Scientist: The target is purine nucleoside phosphorylase YfiH from Shigella flexneri: MSKLIVPQWPLPKGVAACSSTRIGGVSLPPYDSLNLGAHCGDNPDHVEENRKRLFAAGNLPSKPVWLEQVHGKDVLKLTGEPYASKRADASYSNTPGTVCAVMTADCLPVLFCNRAGTEVAAVHAGWRGLCAGVLEETVSCFADKPENILAWLGPAIGPRAFEVGAEVREAFMAVDAKASAAFIQHGDKYLADIYQLARQRLANVGVEQIFGGDRCTYTENETFFSYRRDKTTGRMASFIWLI

The starting minibinder is: SLFDNLAELSDLAFLLYFMANRLARQNRDDPARGRRAFDALLARYAPGLTPEERAAFERLRDERFR

Co-folded model of the target and the binder:
């Protein structure tokens, strides 16, 4: 059976969310076993079966709107098919039954909802998009005030594994000098805390109800795919919708 | 062009692209100030760039800081 993560947050009535693991699919190594990614070299029949299993296990009300994620900051507002482009790193919905989805293997997935249970979003926050402002852009799509927005930080590469160069640290510090606290020098490179970077950006725009951010896709290899660890590997996804 | 696919940039190339755009926005009132700041950044990181990347960033600088 597919193993899902149900976010631990004070979820309002009328909102549902889940995040996938690598467990409970049909894919073979190196995609074993619940790979959801159609563009990572896996058998497409296995990906389709894995998606079917996951959508059933998560009780998804409709086929998710998959994005062409490009590590930018654009947000697709899900107003109904057809879309001129799905090239985005976040999606937003205020329509019951529409599923926001993002796909990851180390990059940070962030799920948003408001306390009233009327607006949802899903964000793919790799370090480039995070630095460029994808979280801020997504929060700006909400009609509700940031103080009423909840954020859940899903499984990403953790601060003891996410090694980056000085240029990554410089990019974040150019936006906000407080970002230096999210980096620990590690030889001639740094270990980055992508969860702390996300918390700082959310706080700067008034989102203070932030949950999750306690997993590591790299070290928890039995539970998660990790691109940094394995290179050729599968993808997890995170989903949120209004019921 | 090098900047048509930002997802394929190295981390260093992304920093320079991100900073060129940011410095241009911050210095709309005085492009020469933005250009000097970008030139300093480009000089600091030049050893890590290929000749193709260096040429691309010099052209980007000339476009952003007219």
């Amino acid at each position: 059976m597919s193993k899902l993560i149900v976010p631990q947050w004070p979820l309002p009535k009328g909102v549902a969310a889940c995040s996938s693991t690598r467990i409970g699919g049909v894919s073979l190594p190196p995609y074993d076993s619940l790979n959801l990614g159609a563009h990572c070299g896996d058998n497409p029949d296995h990906v389709e079966e894995n998606r079917k299993r996951l959508f059933a296990a998560g009780n998804l009300p409709s086929k998710p709107v998959w994005l062409e994620q490009v590590h930018g900051k654009d947000v697709l507002k899900l107003t109904g098919e057809p879309y001129a482009s799905k090239r985005a790193d976040a999606s937003y919905s205020n329509t019951p039954g529409t599923v926001c989805a993002v796909m990851t293997a180390d990059c940070l997935p962030v799920l948003f909802c408001n306390r009233a249970g009327t607006e949802v979003a899903a964000v793919h926050a790799g370090w480039r998009g995070l630095c460029a402002g994808v979280l801020e852009e997504t929060v700006s799509c909400f009609a509700d005030k940031p103080e009423n927005i909840l954020a859940w930080l899903g499984p990403a590469i953790g601060p003891r594994a996410f090694e980056v160069g000085a240029e990554v640290r410089e990019a974040f510090m150019a936006v906000d000098a407080k970002a230096s606290a999210a980096f620990i020098q590690h030889g001639d490179k740094y270990l980055a805390d992508i969860y702390q970077l996300a918390r700082q950006r959310l706080a700067n725009v008034g989102v203070e109800q932030i949950f999750g951010g306690d997993r590591c896709t790299y070290t928890e290899n039995e539970t998660f795919f990790s691109y940094r660890r394995d290179k050729t590997t599968g993808r997890m996804a995170s989903f949120i919708w209004l019921i | 062009s090098l900047f048509d696919n930002l997802a394929e940039l190295s981390d260093l190339a992304f920093l320079l692209y991100f900073m060129a755009n940011r410095l241009a926005r911050q210095n709309r009132d005085d492009p020469a100030r933005g250009r000097r700041a970008f030139d300093a950044l480009l000089a600091r990181y030049a050893p890590g760039l290929t000749p193709e990347e260096r040429a691309a960033f010099e052209r980007l600088r000339d476009e952003r800081f007219r």

Colleague: Every structure and binding outcome here is a computed prediction, not a measurement.

Scientist: Would changing the binder's phenylalanine 14 to aspartate leave binding unaffected?

Colleague: No, predicted binding drops sharply. Phe14 rests against the target's Trp127 and Arg128, and with aspartate no reliable bound arrangement emerges. A small, charged group probably cannot replace the ring's broad surface.

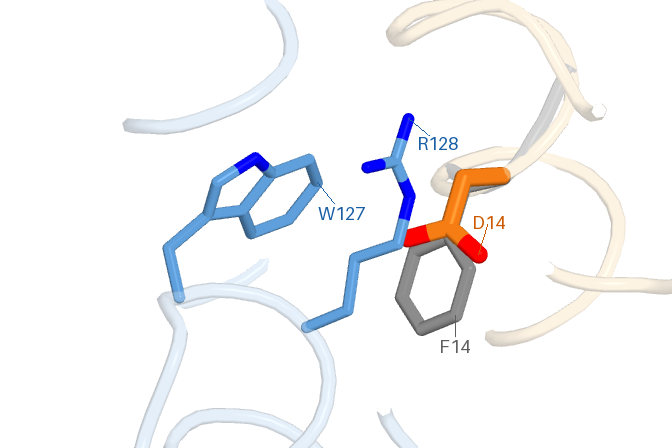
Phenylalanine 14 to aspartate, overlaid on the earlier pose, with the old side chain gray, the new one orange, and target Trp127 and Arg128 blue. The close-ups each come from a single predicted structure, whose polar contacts are dashed; a bond that most other predictions lack is treated as absent in the text.

Scientist: Does the alanine 7 to glycine candidate lose affinity?

Colleague: No, it gains predicted affinity and becomes the reference for later edits. Alanine leans on target His71, whereas glycine only grazes Val70, His71 and Arg128. Binder Asn5 now meets target Val70, so removing the methyl may let this loop settle better.

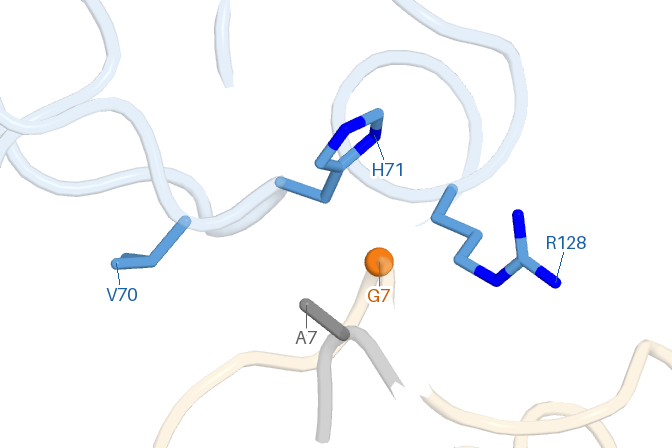
Alanine 7 to glycine, beside target Val70, His71 and Arg128.

Scientist: Would I regret ordering aspartate 4 to leucine with glycine 7 to lysine?

Colleague: Probably; modelled binding gets worse. Position 4 keeps its backbone hydrogen bond to target Arg87. Lys7 lies against target Val70 and His71, but binder Asn5 and Leu6 lose their hold there. Lysine may crowd the loop, though the edits aren't separated.

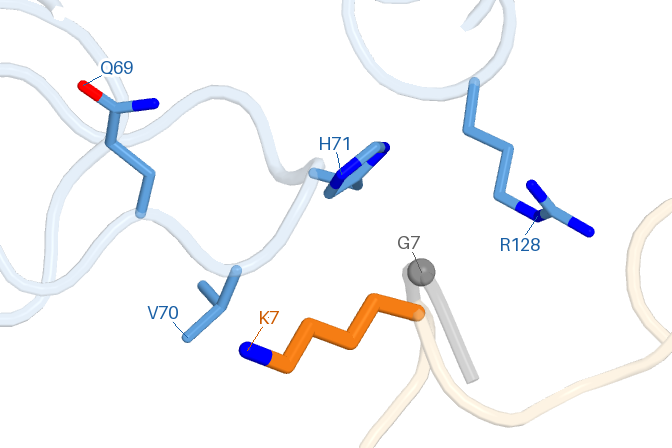
Glycine 7 to lysine, with target Gln69, Val70, His71 and Arg128.

Scientist: Does methionine 19 to glutamate weaken or strengthen the association?

Colleague: It greatly weakens the predicted association. Met19, on the binder's first helix, touches target Ala174, and the glutamate candidate has no convincing placement. That small nonpolar patch presumably offers a charge nothing to pair with.

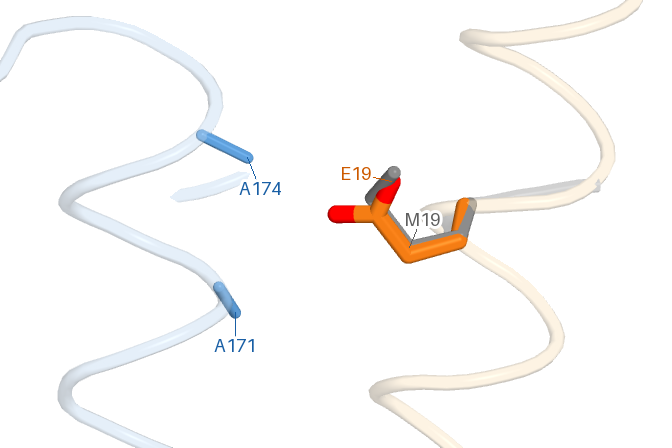
Methionine 19 to glutamate, overlaid on the earlier pose near target Ala171 and Ala174.

Scientist: Is it true that aspartate 4 to methionine leaves binding unaffected?

Colleague: Yes, predicted binding is essentially unaffected, and the reference stays. Both residues hydrogen-bond to target Arg87 through their backbone, which likely explains why the side chain matters little.

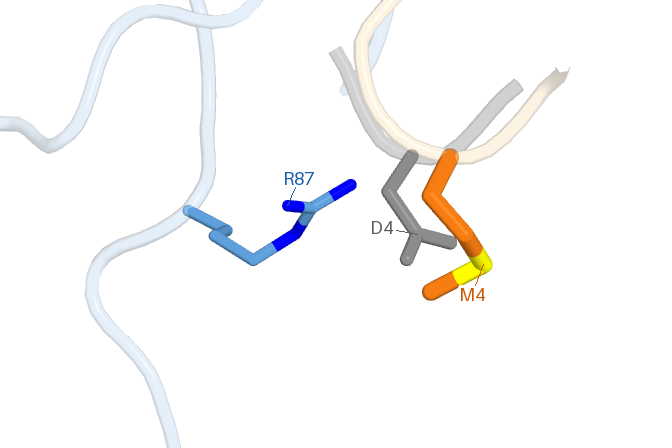
Aspartate 4 to methionine, beside target Arg87.

Scientist: Does leucine 6 to tyrosine cost affinity?

Colleague: No, computed affinity is preserved, though the reference keeps leucine. Both make backbone hydrogen bonds to target Val70 and Arg128 and rest on His71. The ring adds packing against Gly72 and Arg128, and binder Gly7 bonds to Val70's backbone, but binder Phe18 leaves target Ala132. These changes may cancel.

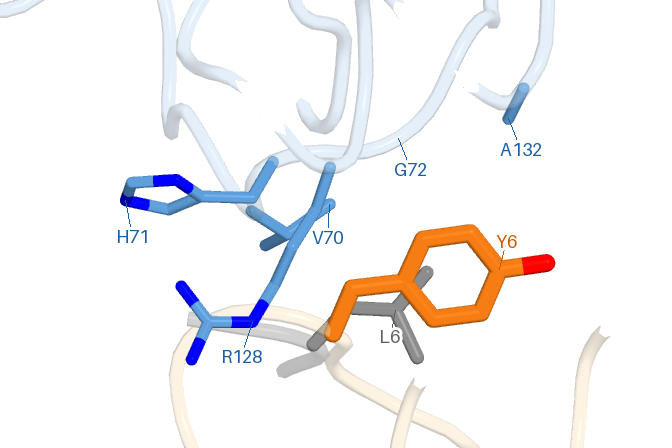
Leucine 6 to tyrosine, among target Val70, His71, Gly72, Arg128 and Ala132.

Scientist: Is methionine 19 to tyrosine an order I'd regret?

Colleague: Probably; expected binding worsens. Tyrosine trades contact with target Ala174 for a hydrogen bond to Glu170. Binder Leu12 gains packing on target Glu167, but binder Asp11, Phe18 and Arg22 lose theirs on Glu167, Ala132 and Val175, respectively. The ring may shift the helix.

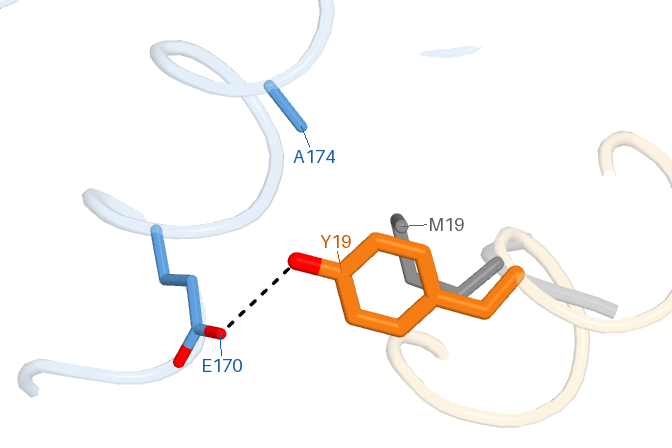
Methionine 19 to tyrosine, with target Glu170 and Ala174.

Scientist: Does leucine 15 to arginine loosen or tighten the association?

Colleague: It loosens it greatly in the prediction, leaving no dependable complex. Leu15 sits against target Glu167, Glu170 and Ala171. Those glutamates might seem to invite arginine, but the spot probably lacks room for a long, charged side chain.

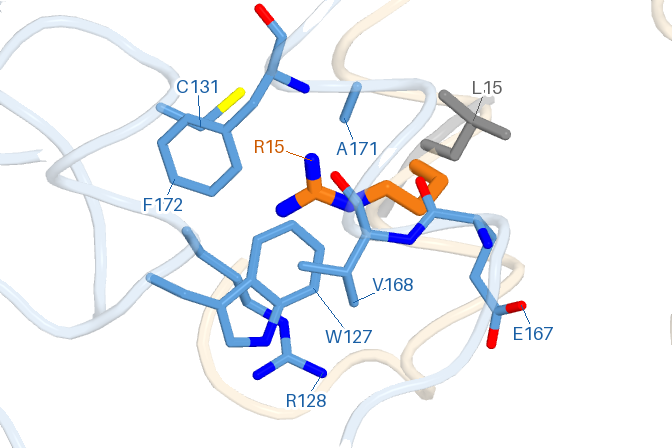
Leucine 15 to arginine, overlaid on the earlier pose amid target residues including Trp127, Glu167, Val168 and Ala171.

Scientist: Would leucine 9 to methionine plus phenylalanine 14 to glutamate leave binding as it is?

Colleague: No, predicted binding falls steeply, with no trustworthy bound structure. In the reference, Leu9's backbone bonds to target Arg128, while Phe14 covers target Trp127, Arg128 and Cys131. The earlier aspartate result casts suspicion on glutamate, without isolating it.

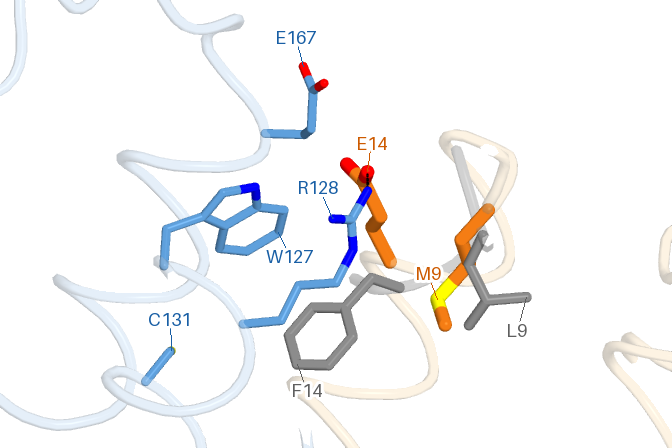
Phenylalanine 14 to glutamate and leucine 9 to methionine, with target Trp127, Arg128, Cys131 and Glu167.

Scientist: Does the asparagine 5 to valine candidate lose affinity?

Colleague: Yes, much predicted affinity is lost, and the binder's placement becomes uncertain. Asn5 contacts target Val70, which ought to suit valine too, so the contacts don't explain this.

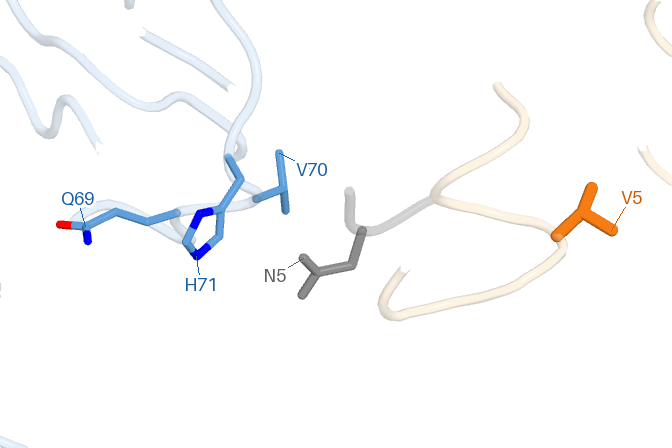
Asparagine 5 to valine, overlaid on the earlier pose by target Gln69, Val70 and His71.

Scientist: Would I regret serine 10 to phenylalanine with aspartate 11 to alanine?

Colleague: Probably; modelled binding is far worse. Position 10 only brushes target Arg128 either way. Ala11 still touches target Trp127 and Glu167 but lacks aspartate's salt bridge to Arg128 and contact with Val168. Losing that charge pair is a plausible cause, although phenylalanine may contribute.

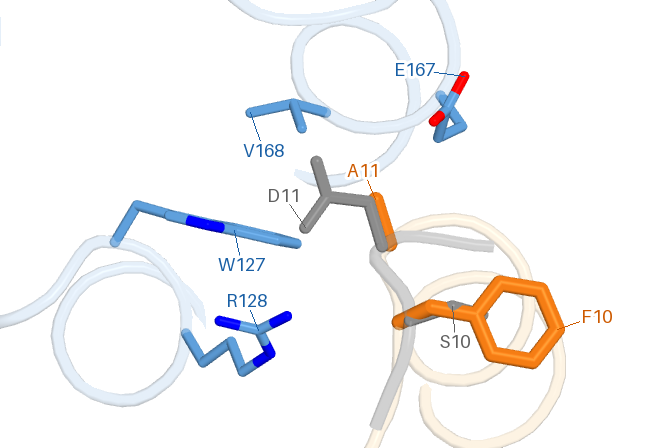
Aspartate 11 to alanine and serine 10 to phenylalanine, with target Trp127, Arg128, Glu167 and Val168.

Scientist: Does combining asparagine 5 to valine and phenylalanine 14 to aspartate weaken or strengthen the association?

Colleague: It weakens the computed association severely, and no credible complex emerges. The original side chains meet target Val70 and the Trp127 patch, respectively, and each edit is already damaging alone.

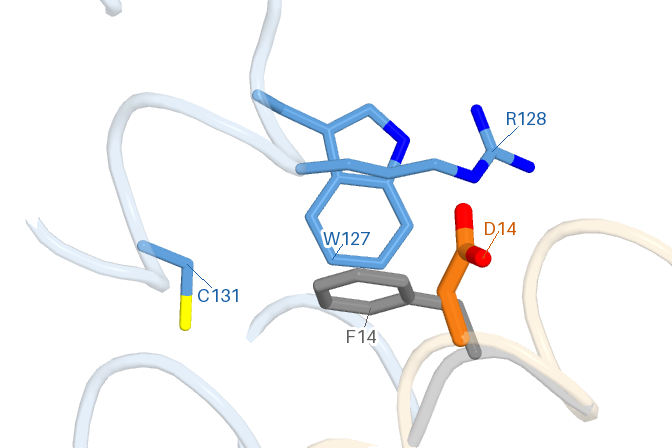
Phenylalanine 14 to aspartate, overlaid on the earlier pose with target Trp127, Arg128 and Cys131.

Scientist: Is binding unaffected by glycine 48 to arginine with phenylalanine 57 to leucine?

Colleague: No, predicted binding rises, and both edits enter the reference. Gly48, in a loop, has no lasting target contact, while arginine forms a salt bridge with target Glu167. Position 57, on the third helix, makes no consistent contact with the target either way. The bridge may explain the gain, but neither edit appears alone.

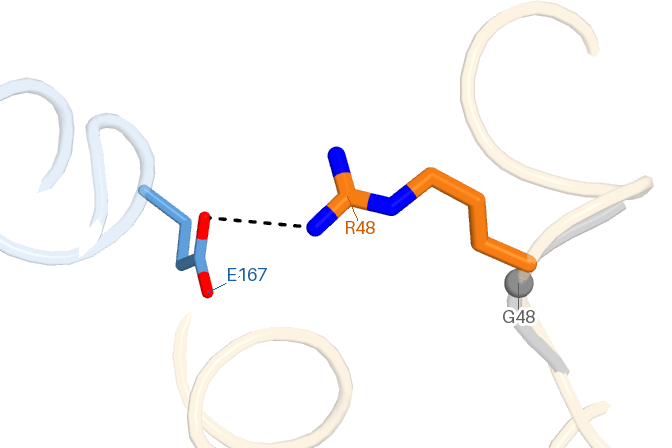
Glycine 48 to arginine, beside target Glu167.

Scientist: Does the leucine 15 to isoleucine candidate lose affinity?

Colleague: Yes, the predicted loss is large. Isoleucine keeps target Glu167 and Ala171 but exchanges Glu170 for Trp127 and Val168. Binder Asp11, Phe14 and Met19 lose touch with target Val168, Cys131 and Ala174, respectively. Branching next to the backbone may disturb how the helix sits.

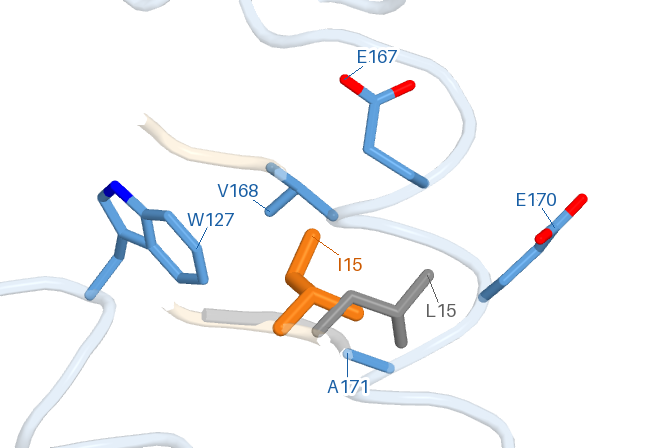
Leucine 15 to isoleucine, among target Trp127, Glu167, Val168, Glu170 and Ala171.

Scientist: Would I regret ordering leucine 6 to phenylalanine with phenylalanine 14 to isoleucine?

Colleague: Probably; expected binding is much worse. Phe6 touches target His71, Arg128 and Ala132 but lacks leucine's backbone hydrogen bonds. Ile14 keeps target Trp127 and Arg128 but misses Cys131, and binder Arg22 loses its bond to target Ala174. Both loop and helix seem disturbed, and either edit could be responsible.

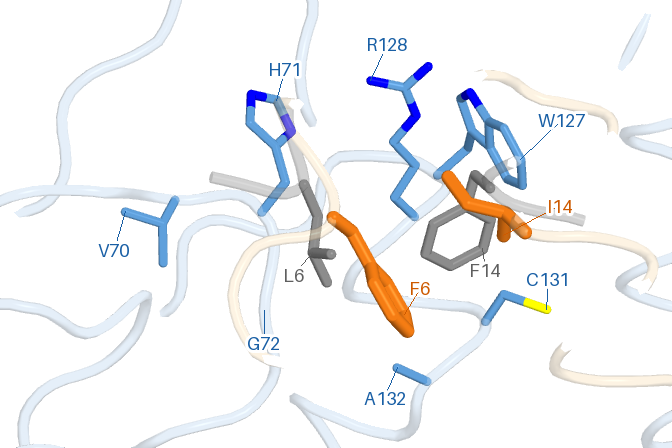
Leucine 6 to phenylalanine and phenylalanine 14 to isoleucine, with target residues including His71, Trp127, Arg128 and Cys131.

Scientist: Does leucine 6 to aspartate weaken or strengthen the association?

Colleague: It weakens it drastically in the prediction, with no well-defined binding position. Leu6 lies on target His71 while its backbone bonds to Val70 and Arg128. Since tyrosine is tolerated, a sizeable uncharged side chain probably helps hold that backbone in place.

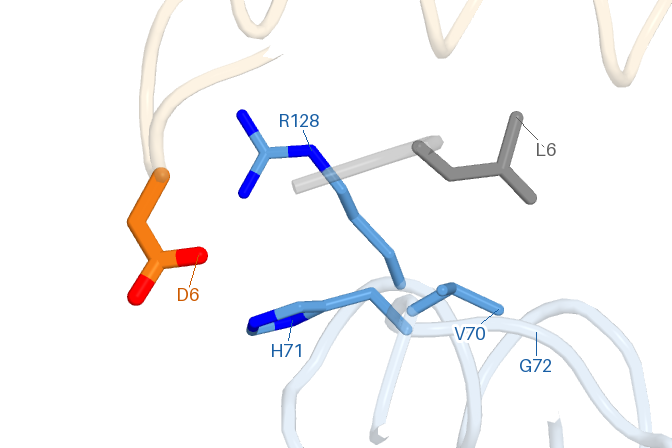
Leucine 6 to aspartate, overlaid on the earlier pose near target Val70, His71, Gly72 and Arg128.

Scientist: Would leucine 12 to valine leave binding unaffected?

Colleague: No, modelled binding rises, making this the reference. Leucine only skims target Glu167, while valine settles against it, as does binder Tyr45. The shorter side chain may allow a closer fit there, even though binder Phe14 loses target Cys131.

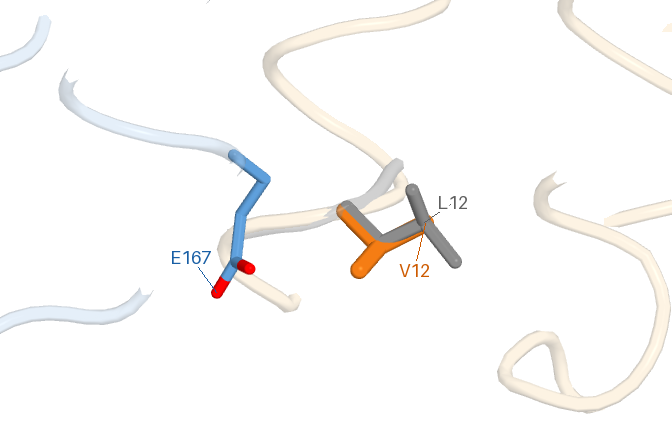
Leucine 12 to valine, beside target Glu167.

Scientist: Does leucine 15 to tyrosine cost affinity?

Colleague: No, predicted affinity is preserved, and the reference keeps leucine. Tyrosine meets the same target residues, Glu167, Glu170 and Ala171. Binder Asp11 gains a hydrogen bond to target Trp127, and binder Phe18 swaps target Ala132 for Ala171. Like leucine, tyrosine is uncharged and unbranched next to the backbone, which may be what counts.

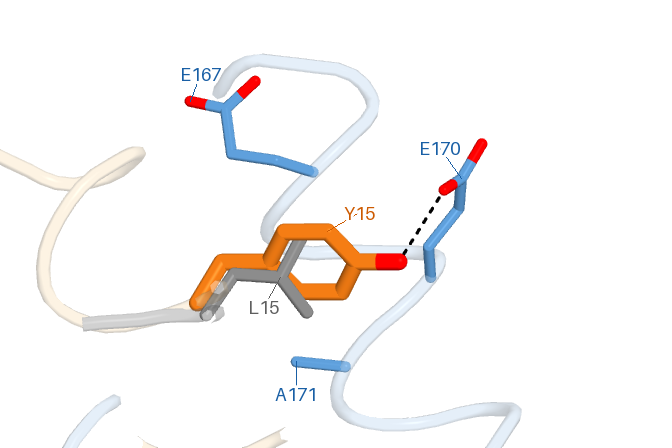
Leucine 15 to tyrosine, with target Glu167, Glu170 and Ala171.

Scientist: Which candidate is best overall?

Colleague: The one carrying alanine 7 to glycine, leucine 12 to valine, glycine 48 to arginine and phenylalanine 57 to leucine. It has a confidently modelled interface and is predicted to bind far better than the start: SLFDNLGELSDVAFLLYFMANRLARQNRDDPARGRRAFDALLARYAPRLTPEERAALERLRDERFR

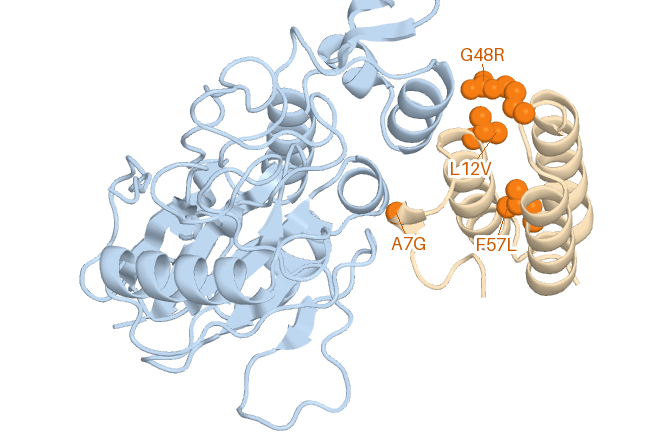
The final complex, with the target pale blue, the binder pale orange and side chains that differ from the start as orange spheres.

Scientist: So what does this target want from a binder?

Colleague: The predictions favor a nonpolar helix face: Phe14 on target Trp127 and Arg128, leucine or tyrosine at 15 by target Ala171, Phe18 on target Cys131, Ala132 and Val175, and Met19 on target Ala174. Around it they favor polar partners: Asp11 for target Arg128, Arg22 for target Ala174's backbone, Arg44 and Tyr45 for target Glu170, and Arg48 for target Glu167, which compact Val12 also meets.

Along target Val70 and His71, the binder's loop fares best with Asn5, leucine or tyrosine at 6, and Gly7. The predictions argue against acidic side chains at 6, 14 or 19, valine at 5, tyrosine at 19, and arginine or isoleucine at 15.